Interviewer: A tryptophan near the start of the target chain stands out at this site. The target is a bacterial cysteine-rich small domain-containing protein, possibly just one domain, and the design is an 83-residue minibinder.

The target reads: MGYETWVQEHATAHKKIIDKLLQQGYDKEQIIDYFDFENMKEKESDFCPLYAKNKKCHDMEELNCYLCSCPNFRFNDKGIKKIDNKTQFSYCSIESKDGRQGIYGEKIHQDCSGCTVPHHRAYVQKHFDLDWAKIMQVCKV

The starting binder reads: GELSLLPSGMSEEESRKMIDEIYEDFIEAVKERGLDIEEEFSEEEIKEAIKIIFRIFPPYHHAYRFLLEYPEDAIEIIKEIKQ

Modelled complex:
Amino acid sequence: MGYETWVQEHATAHKKIIDKLLQQGYDKEQIIDYFDFENMKEKESDFCPLYAKNKKCHDMEELNCYLCSCPNFRFNDKGIKKIDNKTQFSYCSIESKDGRQGIYGEKIHQDCSGCTVPHHRAYVQKHFDLDWAKIMQVCKV
Amino acid sequence: GELSLLPSGMSEEESRKMIDEIYEDFIEAVKERGLDIEEEFSEEEIKEAIKIIFRIFPPYHHAYRFLLEYPEDAIEIIKEIKQ
């Protein structure tokens, strides 16, 4: 399963939750609070396999899951371009200081394991749209 | 060099424990498909490759689903990493 298939399936799961919350009368701030790790782990156990393990993907006192995968992530499952005989498959559009280039064999991928940018509540508020897929449509390059 | 695992701020002990759990889930998925990777690679080699897979496929639930739902493809990536 490449990035594109994952994005499509995740968009479906995300939209299902949003439709439910809107039907229950949630406003923007309530939706953002709903996507806090502790609440999502309890109420949406199928949204992320880490919830069953009681593990946050990053060590943060408050971790928000609304913008999971990050709107700054850029990818193409067929490769973006060649760099020094290697094929780049992903990069960060903002070159986050907490990210790095991951190289394995002849492939280059963006390593975001040290980066928490999309998980901060203030970031989610600033980049919010009810349609997660719309936020992420720029990610496929 | 040895790759640090998984998310920033996680202790080495927590990281090792999480990799052990992912490894067990992955090996189970491999066996359910009638596949075998353990004759070709050691447990440690597979765990090191799993760490790489989690760096390739942010977010981590993408990488985790990849290992569980597409173990044939994951085995191919592990072979590529070790070659």

What surrounds that tryptophan?

Designer: Target Trp6 meets the binder's Pro59, His61 and His62, where a loop enters helix 3. All structures and outcomes here are computed, with no binding measured. Each step alters the incumbent, the best design so far.

Interviewer: Take p.Pro7Gly, where the binder's loop proline rests against target Cys57.

Designer: It ties with the incumbent in silico and is not kept. Glycine forms a backbone hydrogen bond with target Ser113, perhaps offsetting the lost packing.

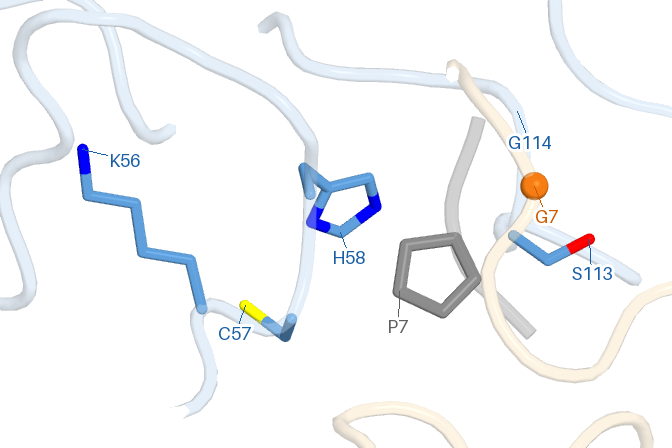
Mutation p.Pro7Gly near target Cys57 and Ser113, with the old residue gray, the new orange and the target blue. Only one of the repeated predictions is pictured each time, with dashes for its possible hydrogen bonds; only those that persist from model to model count as bonds in the text.

Interviewer: What about p.Pro59Leu with p.Glu80Ala? The loop proline touches target Trp6 and Ser69, and the helix 4 glutamate forms a salt bridge with target Lys107.

Designer: The pair underperforms in silico. The binder cannot be placed reliably, so there are no new contacts to interpret, and neither mutation can be singled out.

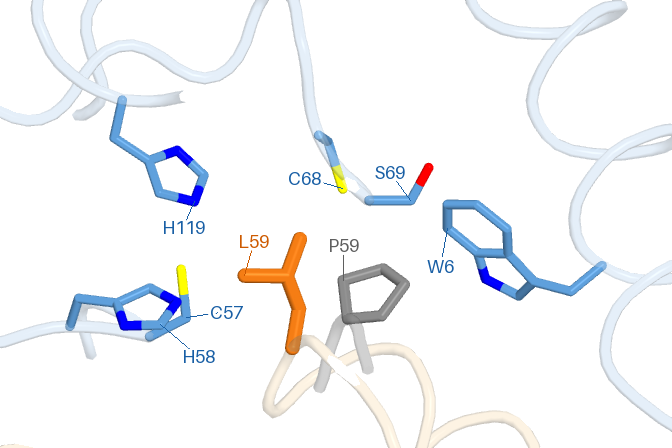
Mutation p.Pro59Leu with target Trp6, Cys68 and Ser69.

Interviewer: In helix 3, p.His62Phe replaces a histidine that touches target Tyr3 and Trp6 and hydrogen-bonds to the backbone of target Met1.

Designer: This outperforms the starting design in silico and becomes the incumbent. Phenylalanine lies against target Met1, Gly2, Tyr3 and Trp6, while binder Asp73 takes up hydrogen bonding to that backbone. A nonpolar ring probably suits this aromatic corner.

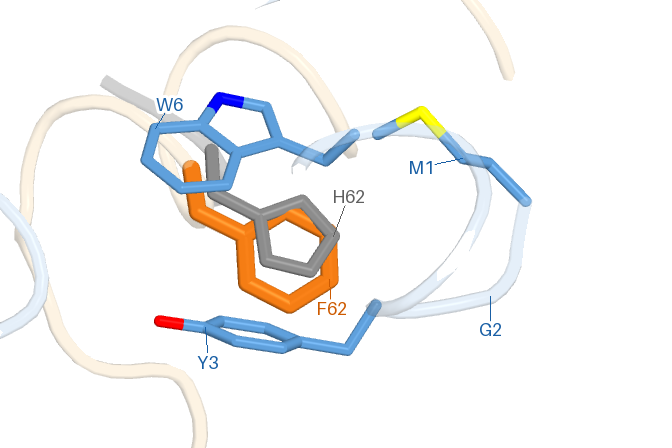
Mutation p.His62Phe among target Met1, Gly2, Tyr3 and Trp6.

Interviewer: And p.Arg55Ala in helix 2? The arginine packs against target Asp111 and pairs with its charge, but also sits near the positive target Arg100.

Designer: Alanine underperforms in silico. It only grazes the target, suggesting that the salt bridge and packing outweigh any repulsion.

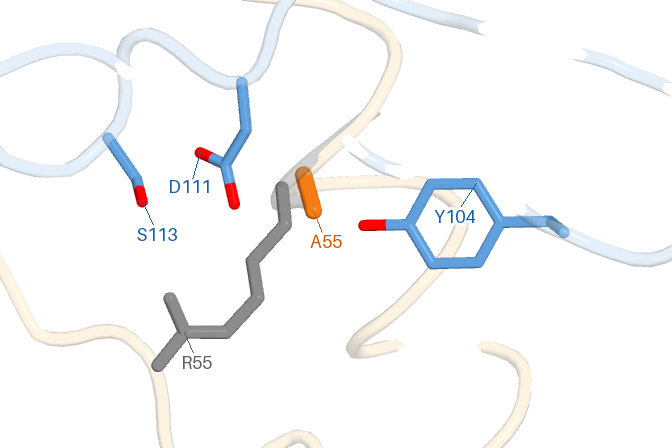
Mutation p.Arg55Ala beside target Tyr104, Asp111 and Ser113.

Interviewer: Consider p.Glu14Ile in helix 1 with p.Phe66Tyr in helix 3. The glutamate has no steady contact, and the phenylalanine just brushes target Met1.

Designer: Together they underperform in silico. Isoleucine reaches target Asp59, tyrosine remains marginal, and binder Met18 leaves target Lys55. The contacts offer no clear cause.

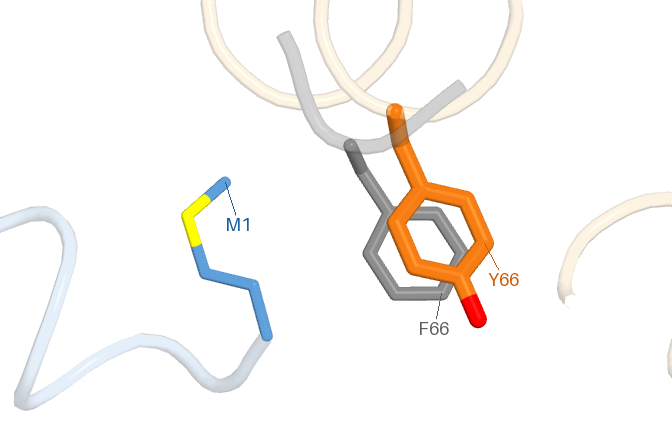
Mutation p.Phe66Tyr near target Met1.

Interviewer: How does p.Phe66Leu fare, at that same position on the fringe of target Met1?

Designer: It outperforms the incumbent in silico and is carried forward with p.His62Phe. Leucine hardly reaches the target either, but binder Ile56, Phe57 and Tyr60 gain contacts with target Gly102, His109 and Leu50, respectively. The benefit may be indirect, through how the binder settles.

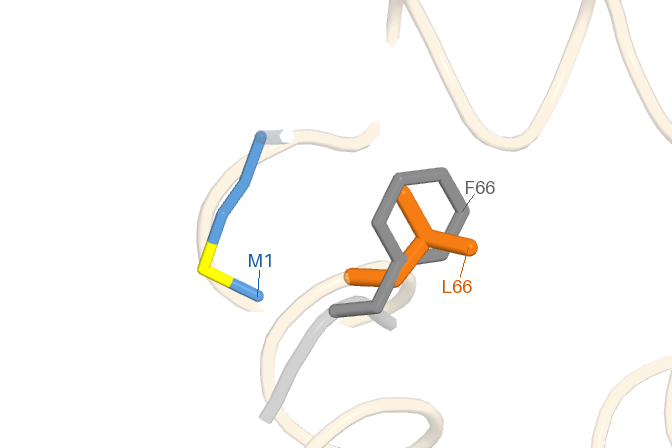
Mutation p.Phe66Leu near target Met1.

Interviewer: With p.Phe62Ile, a branched side chain replaces the ring covering target Met1, Gly2, Tyr3 and Trp6.

Designer: That underperforms by a wide margin in silico. Of those partners, isoleucine keeps only Trp6. It seems to lack the reach and flat face needed to span the patch.

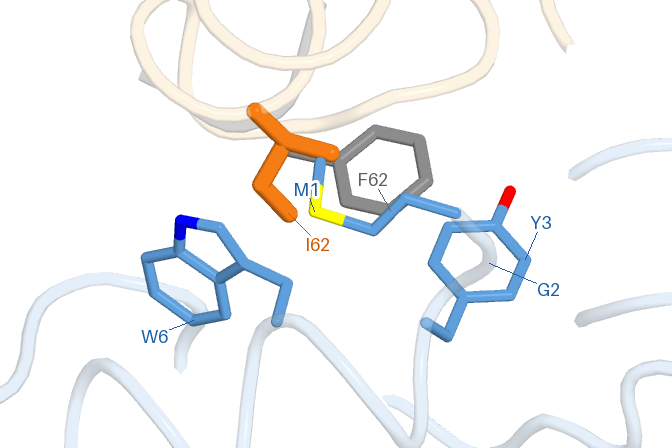
Mutation p.Phe62Ile among target Met1, Gly2, Tyr3 and Trp6.

Interviewer: What of p.Glu80Asp? The glutamate now touches target Tyr104 as well as bridging to Lys107.

Designer: The result is about level in silico, so the incumbent stays. The shorter aspartate loses the tyrosine contact but keeps the salt bridge, suggesting that charge matters more than length.

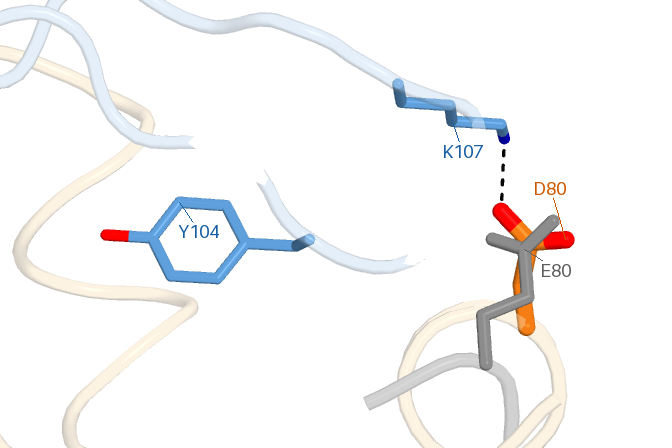
Mutation p.Glu80Asp beside target Tyr104 and Lys107.

Interviewer: In helix 3, p.Tyr60Arg replaces a ring lying against target Leu50 and Cys57.

Designer: In silico, arginine underperforms. It retains target Leu50 but loses Cys57, and a charged tip is probably a poor match for that nonpolar surface.

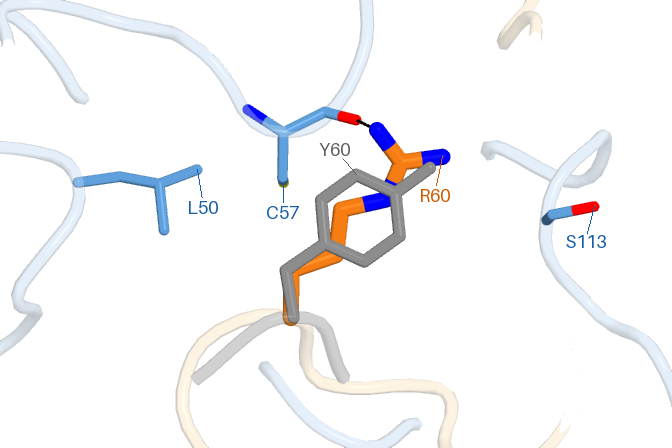
Mutation p.Tyr60Arg with target Leu50, Cys57 and Ser113.

Interviewer: This step combines p.Phe57Leu and p.Glu80Pro. The loop phenylalanine touches target Tyr3, Tyr104 and His109, while the glutamate meets target Tyr104 and Lys107.

Designer: It underperforms heavily in silico. Leucine contacts target Phe75 instead, and proline gives up the salt bridge. Lacking a backbone amide hydrogen, proline may also disturb helix 4. Either mutation could be responsible.

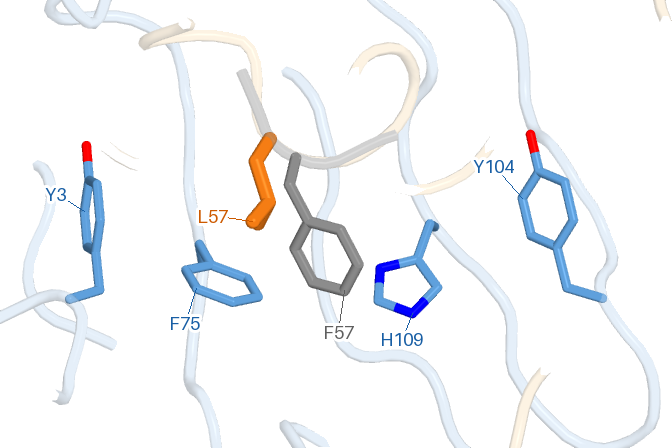
Mutation p.Phe57Leu among target Tyr3, Phe75, Tyr104 and His109.

Interviewer: And p.Pro58Thr with p.Phe62Leu? The loop proline touches target Phe73 and Cys112, its backbone hydrogen-bonding to target Tyr3. The phenylalanine covers the target's N-terminal corner.

Designer: The combination underperforms in silico. Threonine keeps the hydrogen bond but loses target Phe73, and leucine loses target Gly2. Thinner packing at either spot could explain it.

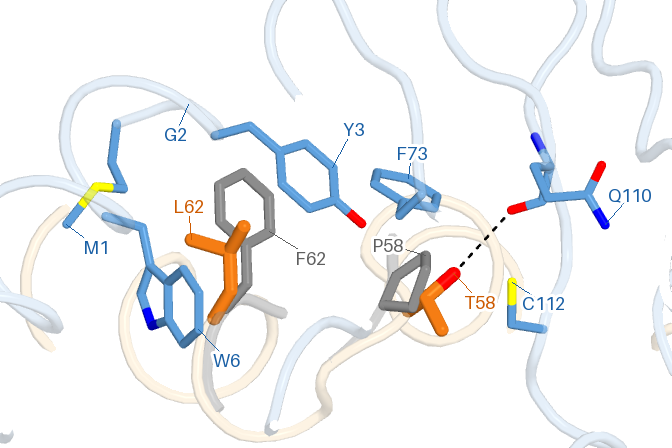
Mutations p.Phe62Leu and p.Pro58Thr with target Gly2, Tyr3, Trp6, Phe73 and Cys112.

Interviewer: Now p.Gly9Arg accompanies p.Glu80Lys. The loop glycine skims target Asp59, and the glutamate pairs with target Lys107.

Designer: This design greatly underperforms in silico. The binder shifts, arginine finds no steady partner, and the new lysine sits near target Lys107. Repulsion is plausible, though losing a flexible glycine may contribute.

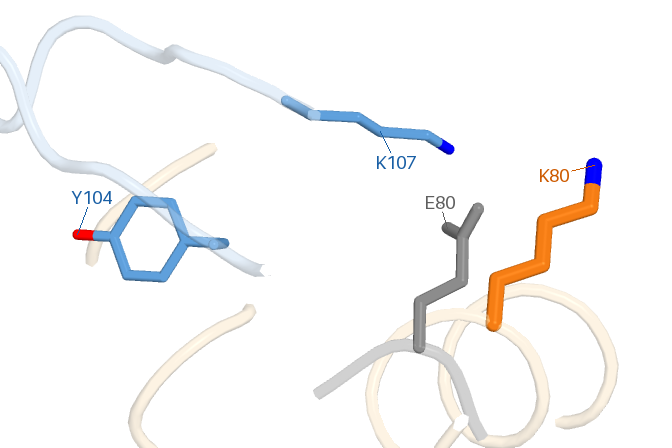
Mutation p.Glu80Lys beside target Tyr104 and Lys107.

Interviewer: What happens with p.Glu14Phe, where the glutamate makes only glancing contact with target Lys55?

Designer: It underperforms sharply in silico. Phenylalanine is equally peripheral, while binder Pro7 and Ile56 lose contact with target Cys57 and Gly102. The local contacts don't explain so large an effect.

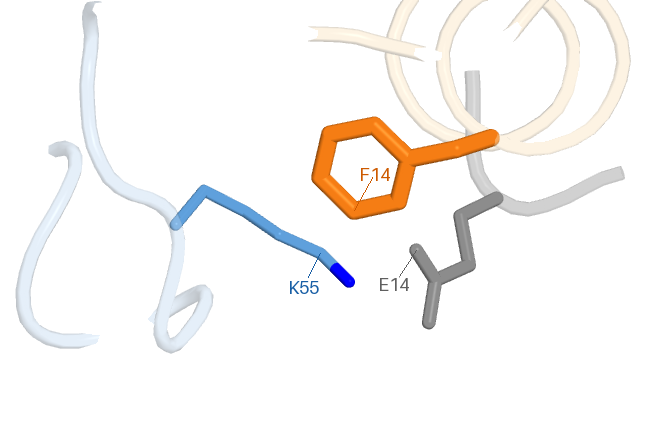
Mutation p.Glu14Phe near target Lys55.

Interviewer: Take p.Glu21Lys with p.Arg55Lys. The helix 1 glutamate bridges to target Lys53, and the arginine bridges to target Asp111 and touches Ser113.

Designer: These underperform the incumbent in silico. Both salt bridges vanish, although binder Lys55 still touches target Asp111. Either loss may matter, and preserving a charge evidently need not preserve its pairing.

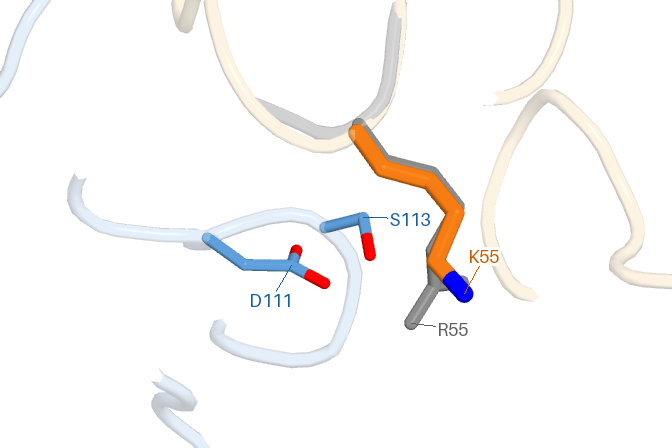
Mutation p.Arg55Lys beside target Asp111 and Ser113.

Interviewer: Then p.Arg55Asn comes with p.Pro58Leu, replacing the partner of target Asp111 and the proline against target Phe73 and Cys112.

Designer: In silico, the pair underperforms severely. Asparagine scarcely reaches the aspartate, and leucine keeps the packing but loses the backbone hydrogen bond to target Tyr3. The missing salt bridge probably contributes, as with alanine, though the effects aren't separated.

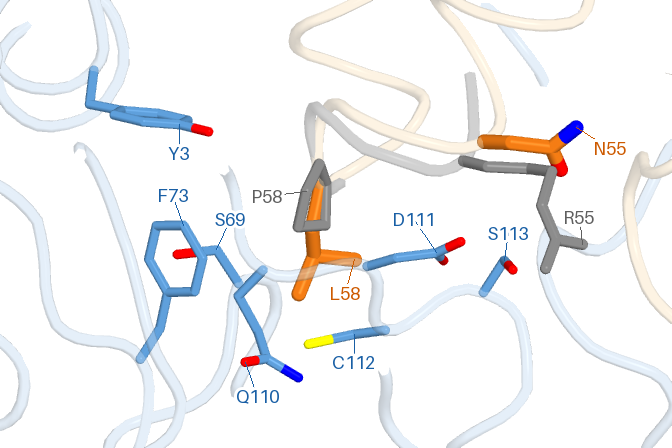
Mutations p.Pro58Leu and p.Arg55Asn with target Tyr3, Phe73, Asp111 and Cys112.

Interviewer: How about p.Ser8Asp? This loop serine lightly touches target Asp59 and Ser113.

Designer: It roughly matches the incumbent in silico and isn't adopted. Aspartate brushes those residues and target Gly114, probably too loosely to matter.

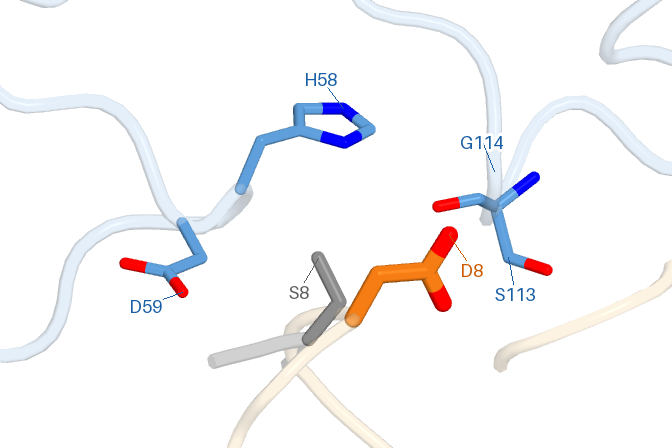
Mutation p.Ser8Asp near target Asp59, Ser113 and Gly114.

Interviewer: Consider p.Pro7Thr with p.His61Asp. The proline touches target Cys57. The helix 3 histidine meets target Trp6, Cys48 and Pro49 and hydrogen-bonds to the backbone of target Phe47.

Designer: The pair outperforms the incumbent in silico, and both are kept. Threonine retains target Cys57, while aspartate touches target Pro49 and hydrogen-bonds to Trp6, presumably through the indole NH. Binder Met18 and Ile52 gain packing, although binder Asp25 loses its bridge to target Lys53. The new hydrogen bond may help, but neither mutation can take sole credit.

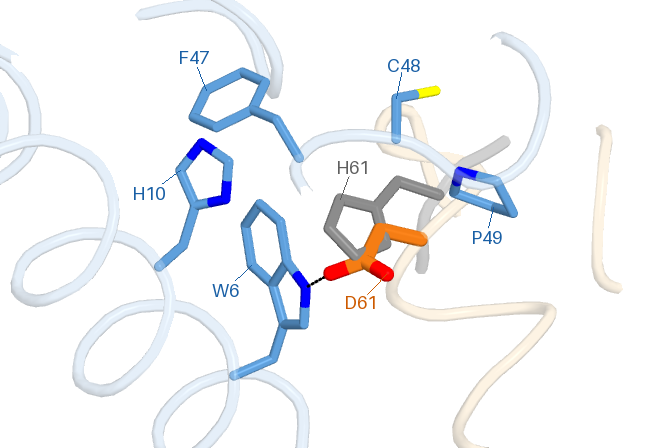
Mutation p.His61Asp among target Trp6, Phe47, Cys48 and Pro49.

Interviewer: What does p.Tyr60Leu do, where tyrosine covers target Leu50 and Cys57?

Designer: It performs about equally in silico, so tyrosine stays. Unlike arginine, leucine holds both contacts, suggesting that nonpolar bulk is enough here.

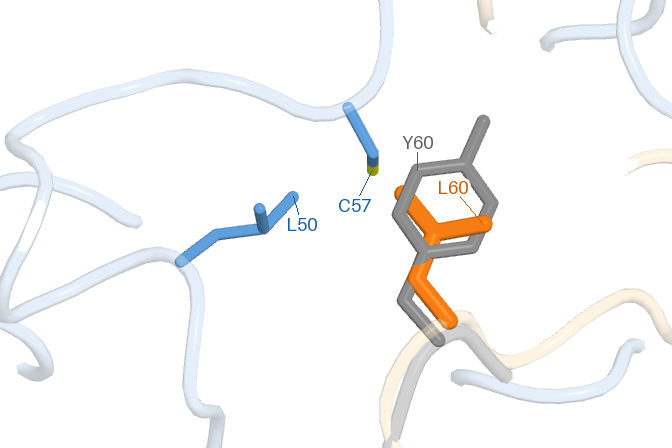
Mutation p.Tyr60Leu beside target Leu50 and Cys57.

Interviewer: And p.Pro59Leu on its own? The proline now nestles against target Tyr3, Trp6 and Ser69.

Designer: Leucine underperforms by a large margin in silico. It keeps those neighbours, but binder Arg55 loses packing against target Asp111 and a backbone hydrogen bond with target Cys112. Proline's rigidity may position the whole segment.

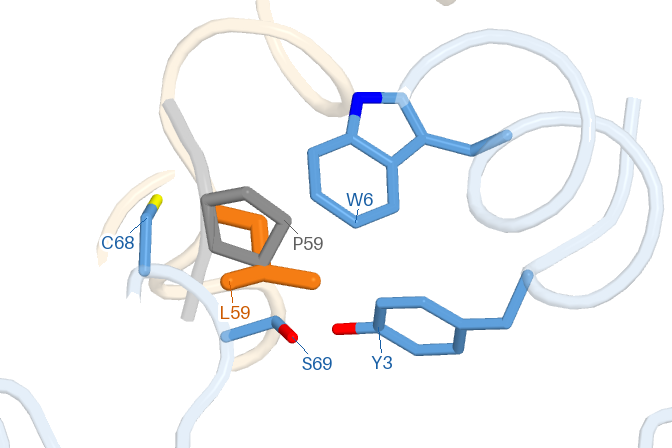
Mutation p.Pro59Leu among target Tyr3, Trp6, Cys68 and Ser69.

Interviewer: Which design comes out best overall?

Designer: The one carrying p.Pro7Thr, p.His61Asp, p.His62Phe and p.Phe66Leu. It far outperforms the start in silico, with a confidently predicted interface.

Its sequence is: GELSLLTSGMSEEESRKMIDEIYEDFIEAVKERGLDIEEEFSEEEIKEAIKIIFRIFPPYDFAYRLLLEYPEDAIEIIKEIKQ

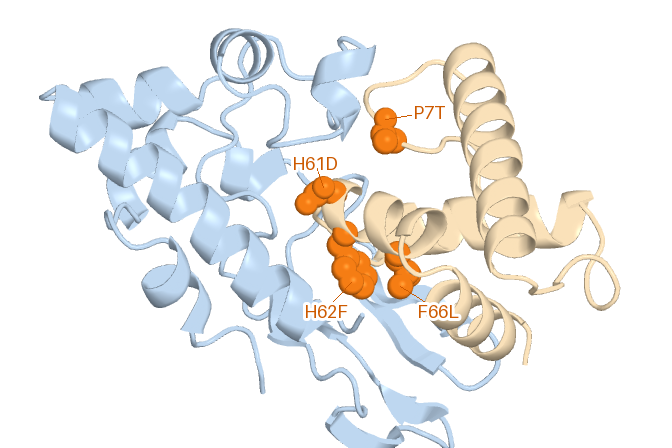
The final complex, with the target pale blue, the binder pale orange and the changed side chains as orange spheres.

Interviewer: So what does this target want from a binder?

Designer: The predictions favor an interface centred on binder positions 55 to 62. They favor phenylalanine at 62 across the target's N-terminal corner, proline at 59, and a hydrophobic side chain such as tyrosine or leucine at 60. Binder Phe57, Pro58 and Asp61 also look useful, though that evidence comes from paired mutations.

Around this core, they favor arginine at 55 facing target Asp111, probably an acid at 80 facing target Lys107, and leucine over phenylalanine at 66. They disfavor isoleucine at 62, leucine at 59, arginine at 60, alanine at 55 and phenylalanine at 14, even though that last position lies at the edge of the interface.